Interviewer: The target is the chaperone modulator CbpM from Flavobacteriaceae: MTTSYNIKVSTFCNSHGIATSLLDSLVEYELVHIEVIESEPYLAQEELPKVEKLIRLHQDMGINPEGIQAIDHLLNRVIDLQKEVHNLKSRLNRYDS

The starting minibinder is: SRALERYLGLDGLKVNTPEGRRAAVRSAAAYLTERFEEVREEVGEEDREEVDRSRERNVRELFEFGEELVEMIRQ

Structure prediction before any mutation:
């Protein structure tokens, strides 16, 4: 399914067993975006994989919200640098034919 | 992905402190260095300088980025 849906923050937090204050911290650090509709905060369906990953870091690994921000930034940077390594390999392999 | 997270050793004790974040950055640098070494072994001698230059730049930039991560908590 590629349909975009919003889920209430309260429903999401309840189903994952987390305090809304955790999600509020992630929003404050701009790691997650919410939309307020009729005075209720919502998460877009597209955001769910990232939010679930960040919650996993907190629940499973004991990483506080500040550490979550640092890890998210580090992982994104490493992924970008891996792309540069891949691009370098692709360019240079054309010489080895 | 989760394999990369495990390779980098990203448990809560490491990243909840400035020292732990430094250790994570060092692990990330080692990971990238290994990726560059794999490419270096695959290319011809004439291309190795370009691989080495790219590795040096990317690792330097990663450490510069890492100093920002360490300082986030002190802000």
């Amino acid at each position: 399914m590629t349909t975009s849906y919003n889920i209430k923050v309260s429903t999401f937090c309840n189903s994952h067993g987390i305090a809304t204050s955790l999600l509020d911290s992630l929003v404050e650090y701009e790691l997650v975006h919410i939309e307020v509709i009729e005075s209720e905060p919502y998460l877009a369906q597209e955001e769910l994989p990232k939010v679930e990953k960040l919650i996993r870091l907190h629940q499973d690994m004991g990483i506080n919200p500040e550490g979550i921000q640092a890890i998210d930034h580090l992982l994104n940077r490493v992924i970008d640098l891996q792309k540069e390594v891949h691009n370098l390999k692709s360019r240079l392999n054309r010489y080895d034919s | 992905s989760r394999a990369l997270e495990r390779y980098l050793g990203l448990d809560g004790l490491k990243v909840n402190t400035p020292e732990g974040r430094r250790a994570a950055v060092r692990s990330a640098a080692a990971y990238l260095t290994e990726r560059f070494e794999e490419v270096r072994e695959e290319v011809g001698e004439e291309d190795r300088e370009e691989v080495d230059r790219s590795r040096e730049r990317n690792v330097r930039e990663l450490f510069e980025f890492g100093e920002e991560l360490v300082e986030m908590i002190r802000q």

Designer: All structures and outcomes here come from computational prediction, not measurement.

Interviewer: What happens with Phe36→Leu and Glu61→Val in the binder?

Designer: The mutant scores below the starting design and has no reliable predicted placement. In the original, helix 2's Phe36 rests on the target's Val85 and Leu88, and helix 3's Glu61 forms a salt bridge with its Arg77. Leucine is smaller and valine uncharged, so either could be responsible.

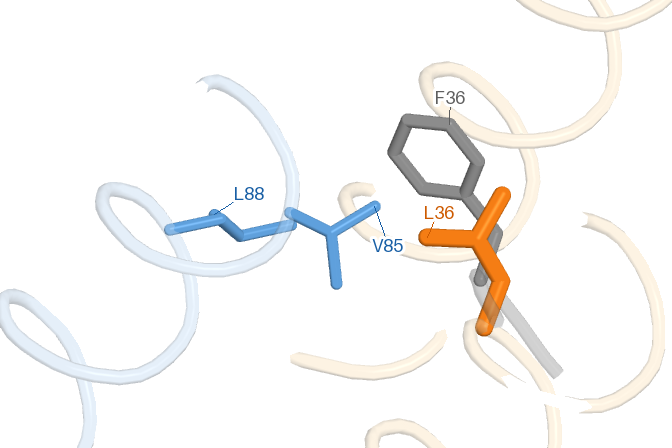
Phe36→Leu beside Val85 and Leu88, with the old side chain gray, the new one orange and target residues blue. Each close-up shows one of several predicted models, with close polar atoms joined by dashes; the text follows the consensus of the predictions, so the two can differ.

Interviewer: How about Glu5→Arg, Val15→Glu, Asn16→Glu and Arg57→Gln?

Designer: These also score below the start, leaving the binding arrangement uncertain. The changes remove charges that paired Glu5 with the target's Lys53 and Arg56, and Arg57 with its Glu84. They also put acids in a loop where Val15 touched the target's Ile63 and Ile71, and Asn16 hydrogen-bonded to the backbone of its Gly62 and Asn64.

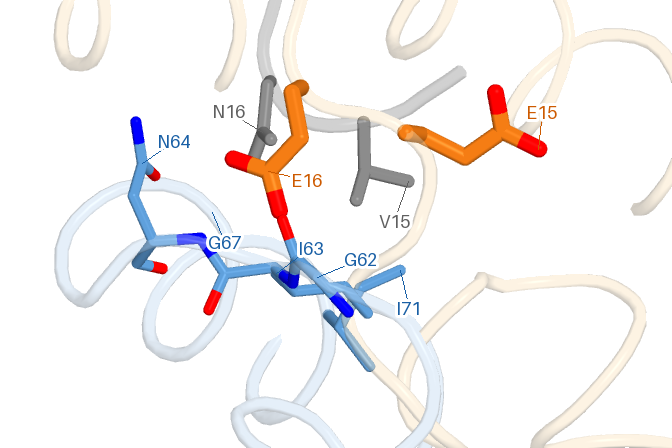
Asn16→Glu and Val15→Glu overlaid on the earlier pose, near target Gly62, Ile63, Asn64 and Ile71.

Interviewer: And Tyr31→Asp with Glu42→Tyr?

Designer: The score falls below the start's, and no trustworthy complex emerges. In helix 2, Tyr31 covered the target's Val78 and hydrogen-bonded to its Gln82, while Glu42 paired with its Lys89. Aspartate probably suits that greasy patch poorly, and tyrosine cannot form the salt bridge.

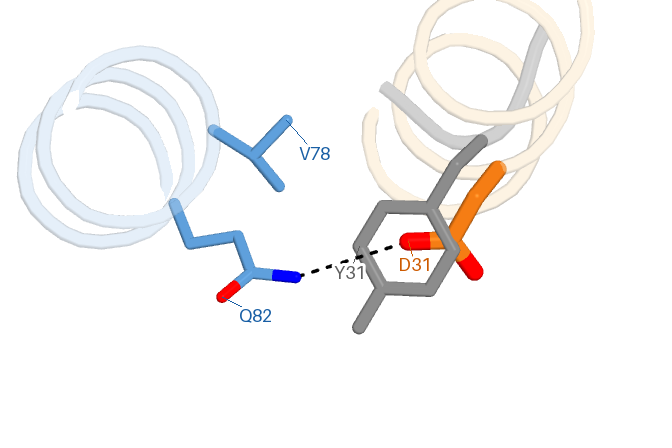
Tyr31→Asp beside target Val78 and Gln82.

Interviewer: What do Asn16→Ser and Leu62→Tyr do?

Designer: They score below the start, with the binder's position unresolved. Serine may be too short for Asn16's backbone hydrogen bonds, and tyrosine too bulky where Leu62 met the target's Leu81.

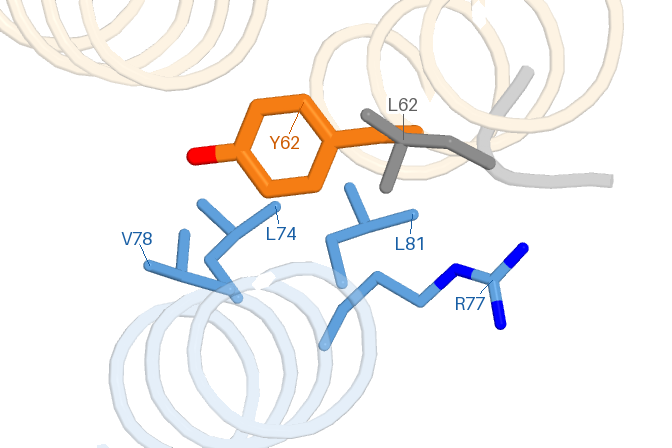
Leu62→Tyr among target Leu74, Arg77, Val78 and Leu81.

Interviewer: Take Glu5→Arg, Leu8→Ala, Arg21→Asp and Phe65→Gly.

Designer: That mutant lands below the start too, without a dependable docking. Glycine removes the ring that lay against the target's His73, Leu74 and Arg77, and may loosen helix 3. Arg5 again risks charge repulsion. Leu8 only grazed the target's Leu75, and Arg21 leaned on its Ala70.

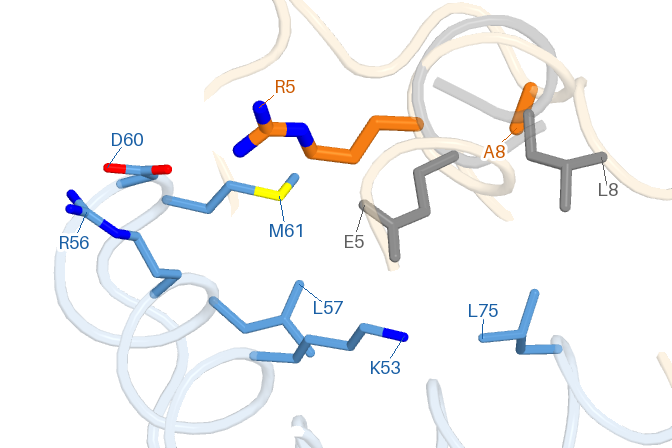
Glu5→Arg and Leu8→Ala near target Lys53, Arg56 and Leu75.

Interviewer: What about Arg21→Val and Tyr31→Leu?

Designer: The pair scores below the start, which remains the best design so far. The predicted arrangement is unreliable, but valine has less reach toward the target's Ala70, and leucine lacks the hydroxyl for bonding to its Gln82.

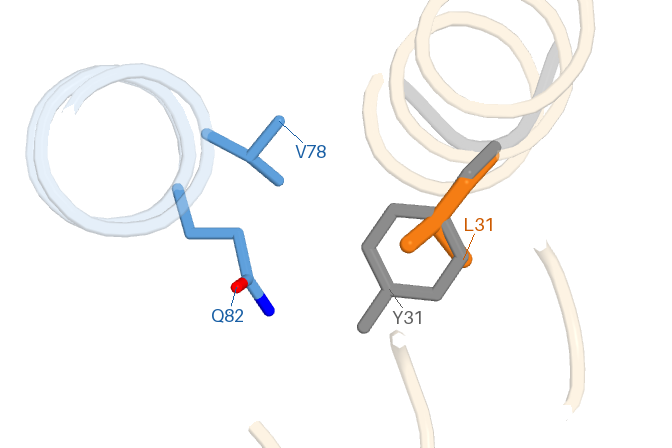
Tyr31→Leu overlaid on the earlier pose, beside target Val78 and Gln82.

Interviewer: How do Tyr7→Arg and Asn58→His fare?

Designer: They score above the start, and both are kept. In helix 3, His58 retains asparagine's contact with the target's Leu81 and adds a hydrogen bond to its Glu84. That plausibly helps, although Arg7, with no consistent target contact, could act indirectly.

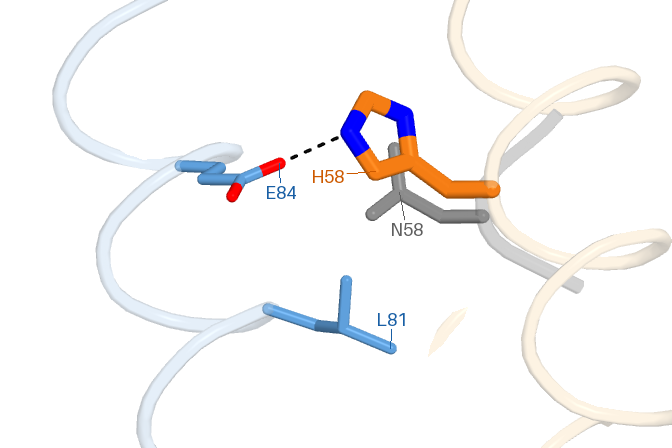
Asn58→His beside target Leu81 and Glu84.

Interviewer: From there, what about Ala24→Val, Asp47→Gly and Ser54→Leu?

Designer: This mutant scores above the best design so far and replaces it. Ser54 in helix 3 hardly reached the target's Leu88, whereas Leu54 nestles against it, a likely hydrophobic gain. Val24 only brushes the target's Ile71 and Leu74, and Gly47 gives up most of the contact with its Leu92.

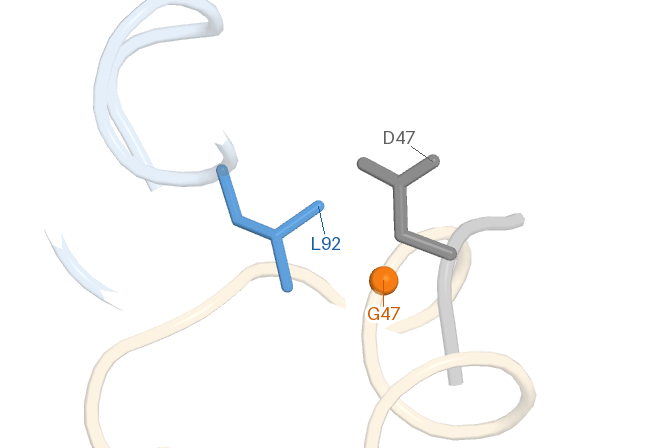
Asp47→Gly beside target Leu92.

Interviewer: And Arg21→Met, Arg35→Val, Gly44→Ser and Phe65→Leu?

Designer: The score rises above the best design so far, so all four carry forward. Arg21 had come to merely skim the target's Ala70, while Met21 settles on both Ala70 and Ile71, a nonpolar patch that should suit it. Leu65 trades the target's His73 for Leu74 and keeps Arg77. Val35 makes light contact and Ser44 nothing steady. The credit can't be divided.

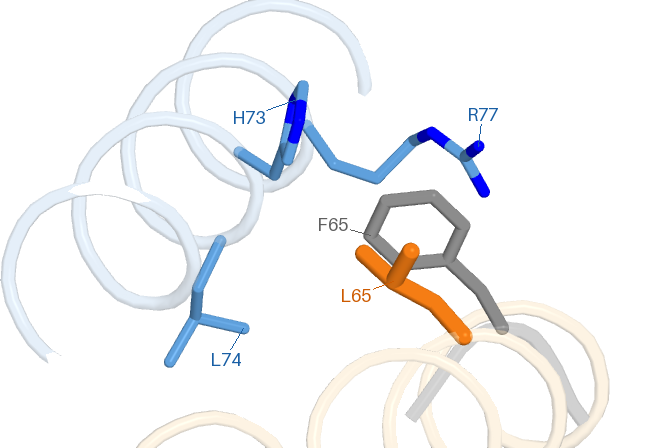
Phe65→Leu beside target His73, Leu74 and Arg77.

Interviewer: What comes of Glu5→Tyr, Val35→Lys and Val39→Thr?

Designer: They score far below the best design so far. Tyr5 in helix 1 lies against the target's Lys53, Leu57 and Leu75 but forfeits the salt bridge to its Arg56. Thr39 loses the target's Val85, which Lys35 scarcely touches. Making helix 2 more polar there may add to the cost.

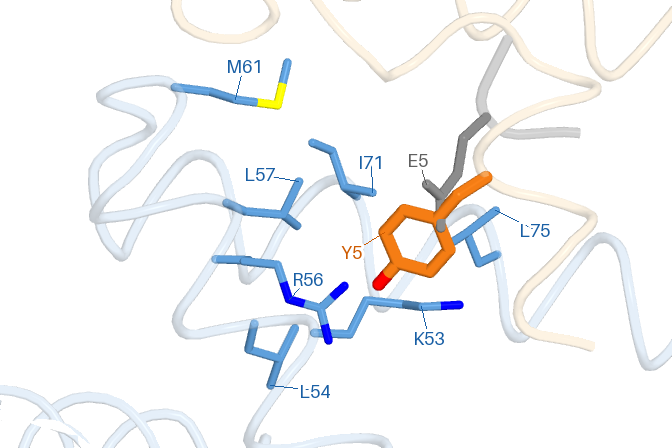
Glu5→Tyr near target Lys53, Arg56, Leu57 and Leu75.

Interviewer: Suppose it is Glu5→Met, with Asp11→Asn?

Designer: That also falls far below the best design so far. Met5 meets the target's Leu57, Met61 and Leu75, while loop position 11 stays marginal. The Arg56 salt bridge disappears again, as does a backbone hydrogen bond from the binder's Gly12 to the target's Met61. Extra packing seems a poor exchange.

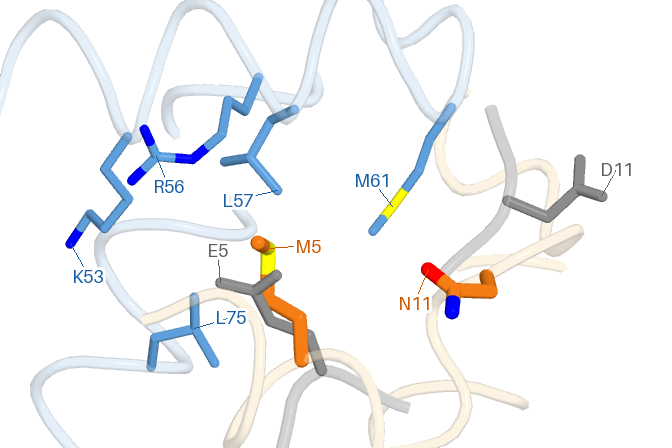
Glu5→Met and Asp11→Asn near target Arg56, Leu57, Met61 and Leu75.

Interviewer: What about Arg2→Thr and Leu4→Phe?

Designer: The mutant scores far below the best design so far and cannot be placed with confidence. Arg2 lay against the target's Arg56 despite their shared charge, so threonine removes a contact along with any repulsion. Phenylalanine may crowd Leu4's spot on the target's Leu75 and Val78.

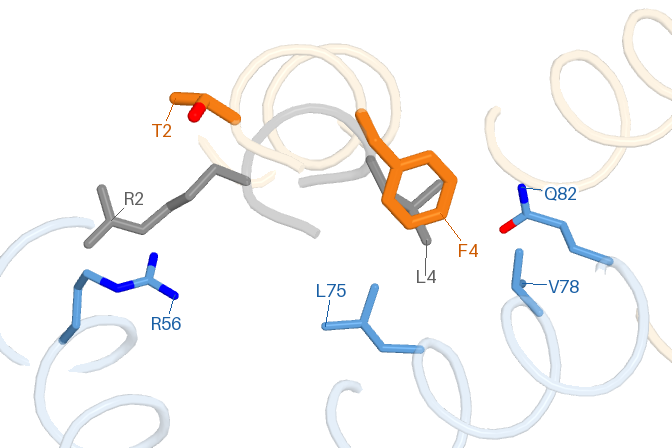
Leu4→Phe and Arg2→Thr overlaid on the earlier pose, near target Arg56, Leu75 and Val78.

Interviewer: And Leu10→Phe with Leu69→Met?

Designer: Their score is far below the best design so far, with no clear binding mode. Leu10 in the loop fitted against the target's Met61 and Ile71, and Leu69 in helix 3 against its Ala70, His73 and Leu74. Both replacements are hydrophobic, which suggests shape matters.

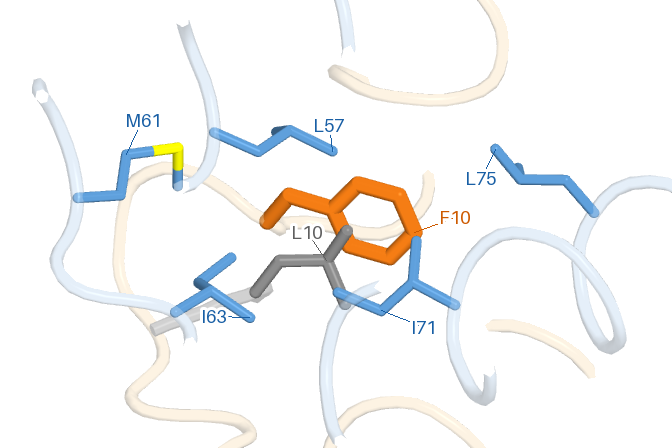
Leu10→Phe near target Met61, Ile63 and Ile71.

Interviewer: How do Leu8→Tyr, Phe36→Met, Glu42→Asp and Ile73→Leu turn out?

Designer: They come in far below the best design so far, and the modelled complex is doubtful. Aspartate shortens the reach to the target's Lys89. Phe36 and Ile73 sat on its Val85 and Ala70 respectively, and Leu8 was peripheral. The contacts don't single out a cause.

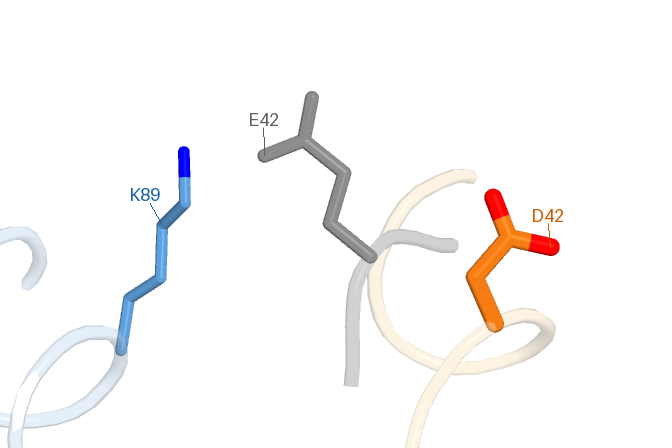
Glu42→Asp overlaid on the earlier pose, beside target Lys89.

Interviewer: What do Glu61→Tyr and Ile73→Phe give?

Designer: A score far below the best design so far. Glu61 by now only grazes the target's Arg77 and Leu81, while Tyr61 presses on both and hydrogen-bonds to Arg77. Phe73 adds the target's Gly67 to its Ala70 contact. These gains don't explain the drop, though the binder's Asn16, Leu32 and Val43 lose contacts elsewhere.

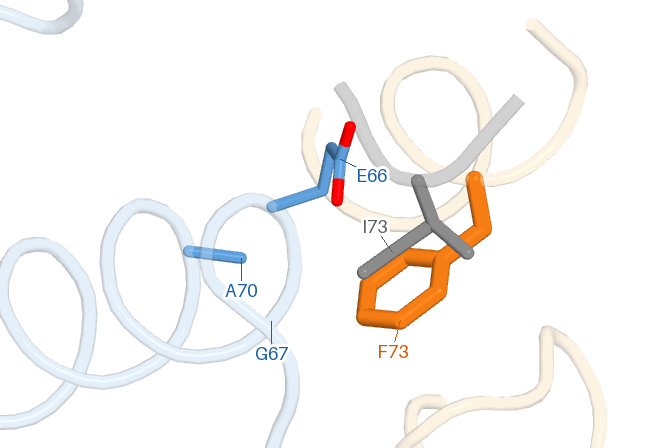
Ile73→Phe beside target Glu66, Gly67 and Ala70.

Interviewer: What about Arg2→Tyr, Val35→Ala and Leu69→Ile?

Designer: This mutant sits far below the best design so far, with no convincing placement. It alters the contact with the target's Arg56 and trims a side chain near its Val85. Isoleucine branches closer to the backbone than leucine and may fit the target's Ala70 and Leu74 less well.

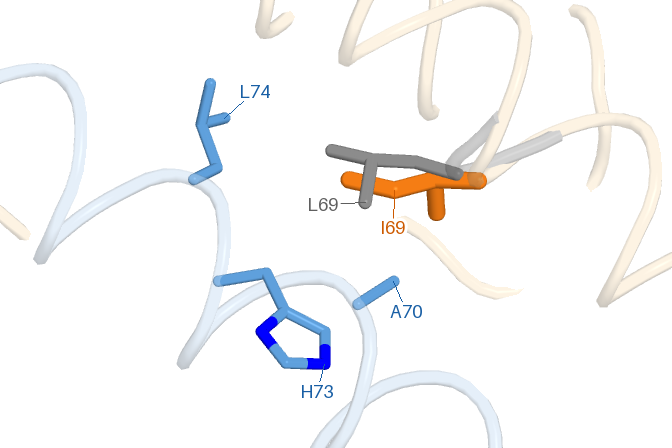
Leu69→Ile overlaid on the earlier pose, near target Ala70, His73 and Leu74.

Interviewer: And Leu69→Ile with Glu61→Pro?

Designer: Again the score is far below the best design so far, and the docking is uncertain. Proline probably disrupts helix 3 opposite the target's Arg77 and Leu81, so isoleucine's own effect remains unknown.

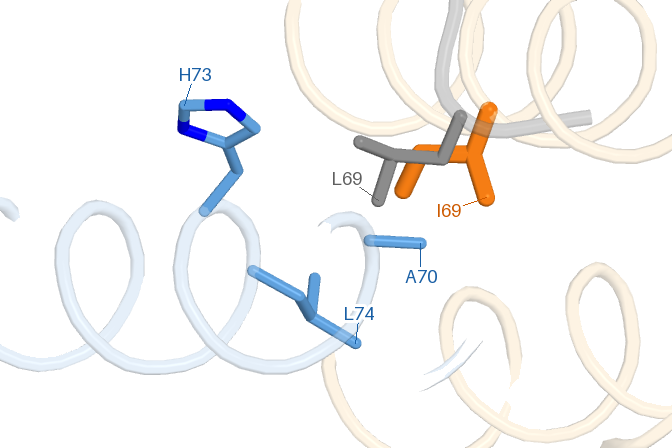
Leu69→Ile in this mutant, overlaid on the earlier pose by target Ala70, His73 and Leu74.

Interviewer: What happens with Lys14→Asp and Ser27→Asn?

Designer: They score above the best design so far, and both stay. Neither loop position 14 nor helix 2 position 27 touches the target consistently, before or after. The binder's Asn16 gains contact with the target's Ile63 while other loop contacts fade, so the interface offers no clear explanation.

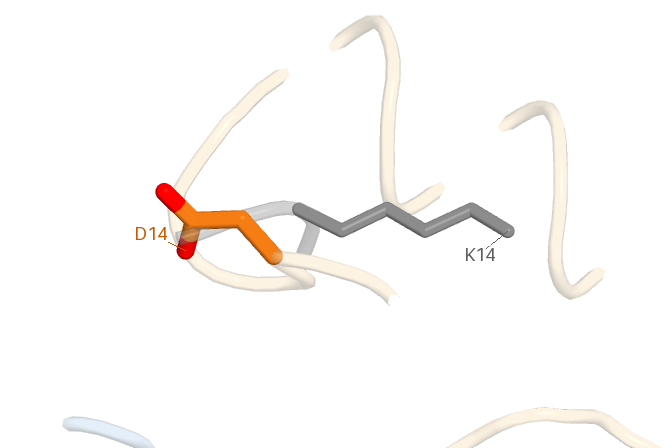
Lys14→Asp, with no target residue close enough to draw.

Interviewer: Which design is best overall?

Designer: That one, which scores far above the start and has a confidently predicted interface: SRALERRLGLDGLDVNTPEGMRAVVRNAAAYLTEVFEEVREEVSEEGREEVDRLRERHVRELFELGEELVEMIRQ

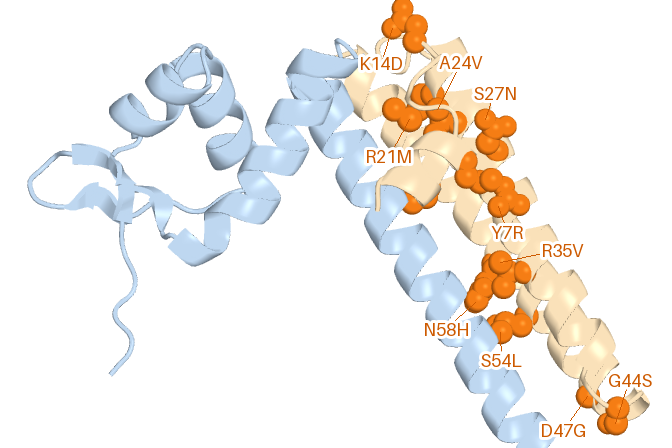
The final complex, with the target pale blue, the binder pale orange and changed side chains as orange spheres.

Interviewer: What does this target want from a binder?

Designer: The predictions favor nonpolar side chains along the target's helix from Ala70 to Leu92. The binder's Leu10, Val15 and Met21 gather around the target's Ile71, and Leu65 and Leu69 cover its Leu74. The binder's Leu4, Tyr31 and Leu32 meet the target's Val78, Phe36 and Val39 its Val85, and Leu54 its Leu88.

Polar partners border that strip. The binder's acidic Glu5, Glu42 and Glu50 pair with the target's Arg56, Lys89 and Arg91 respectively. Hydrogen bonds join the binder's Tyr31 to the target's Gln82, His58 to its Glu84, and Asn16 to its loop backbone.

The predictions argue against losing the acid at binder position 5, replacing Tyr31, reshaping Leu69, swapping fitted leucines for aromatic rings, or putting proline in helix 3. Every mutant combines several changes, so these are patterns, and no single change's effect is isolated.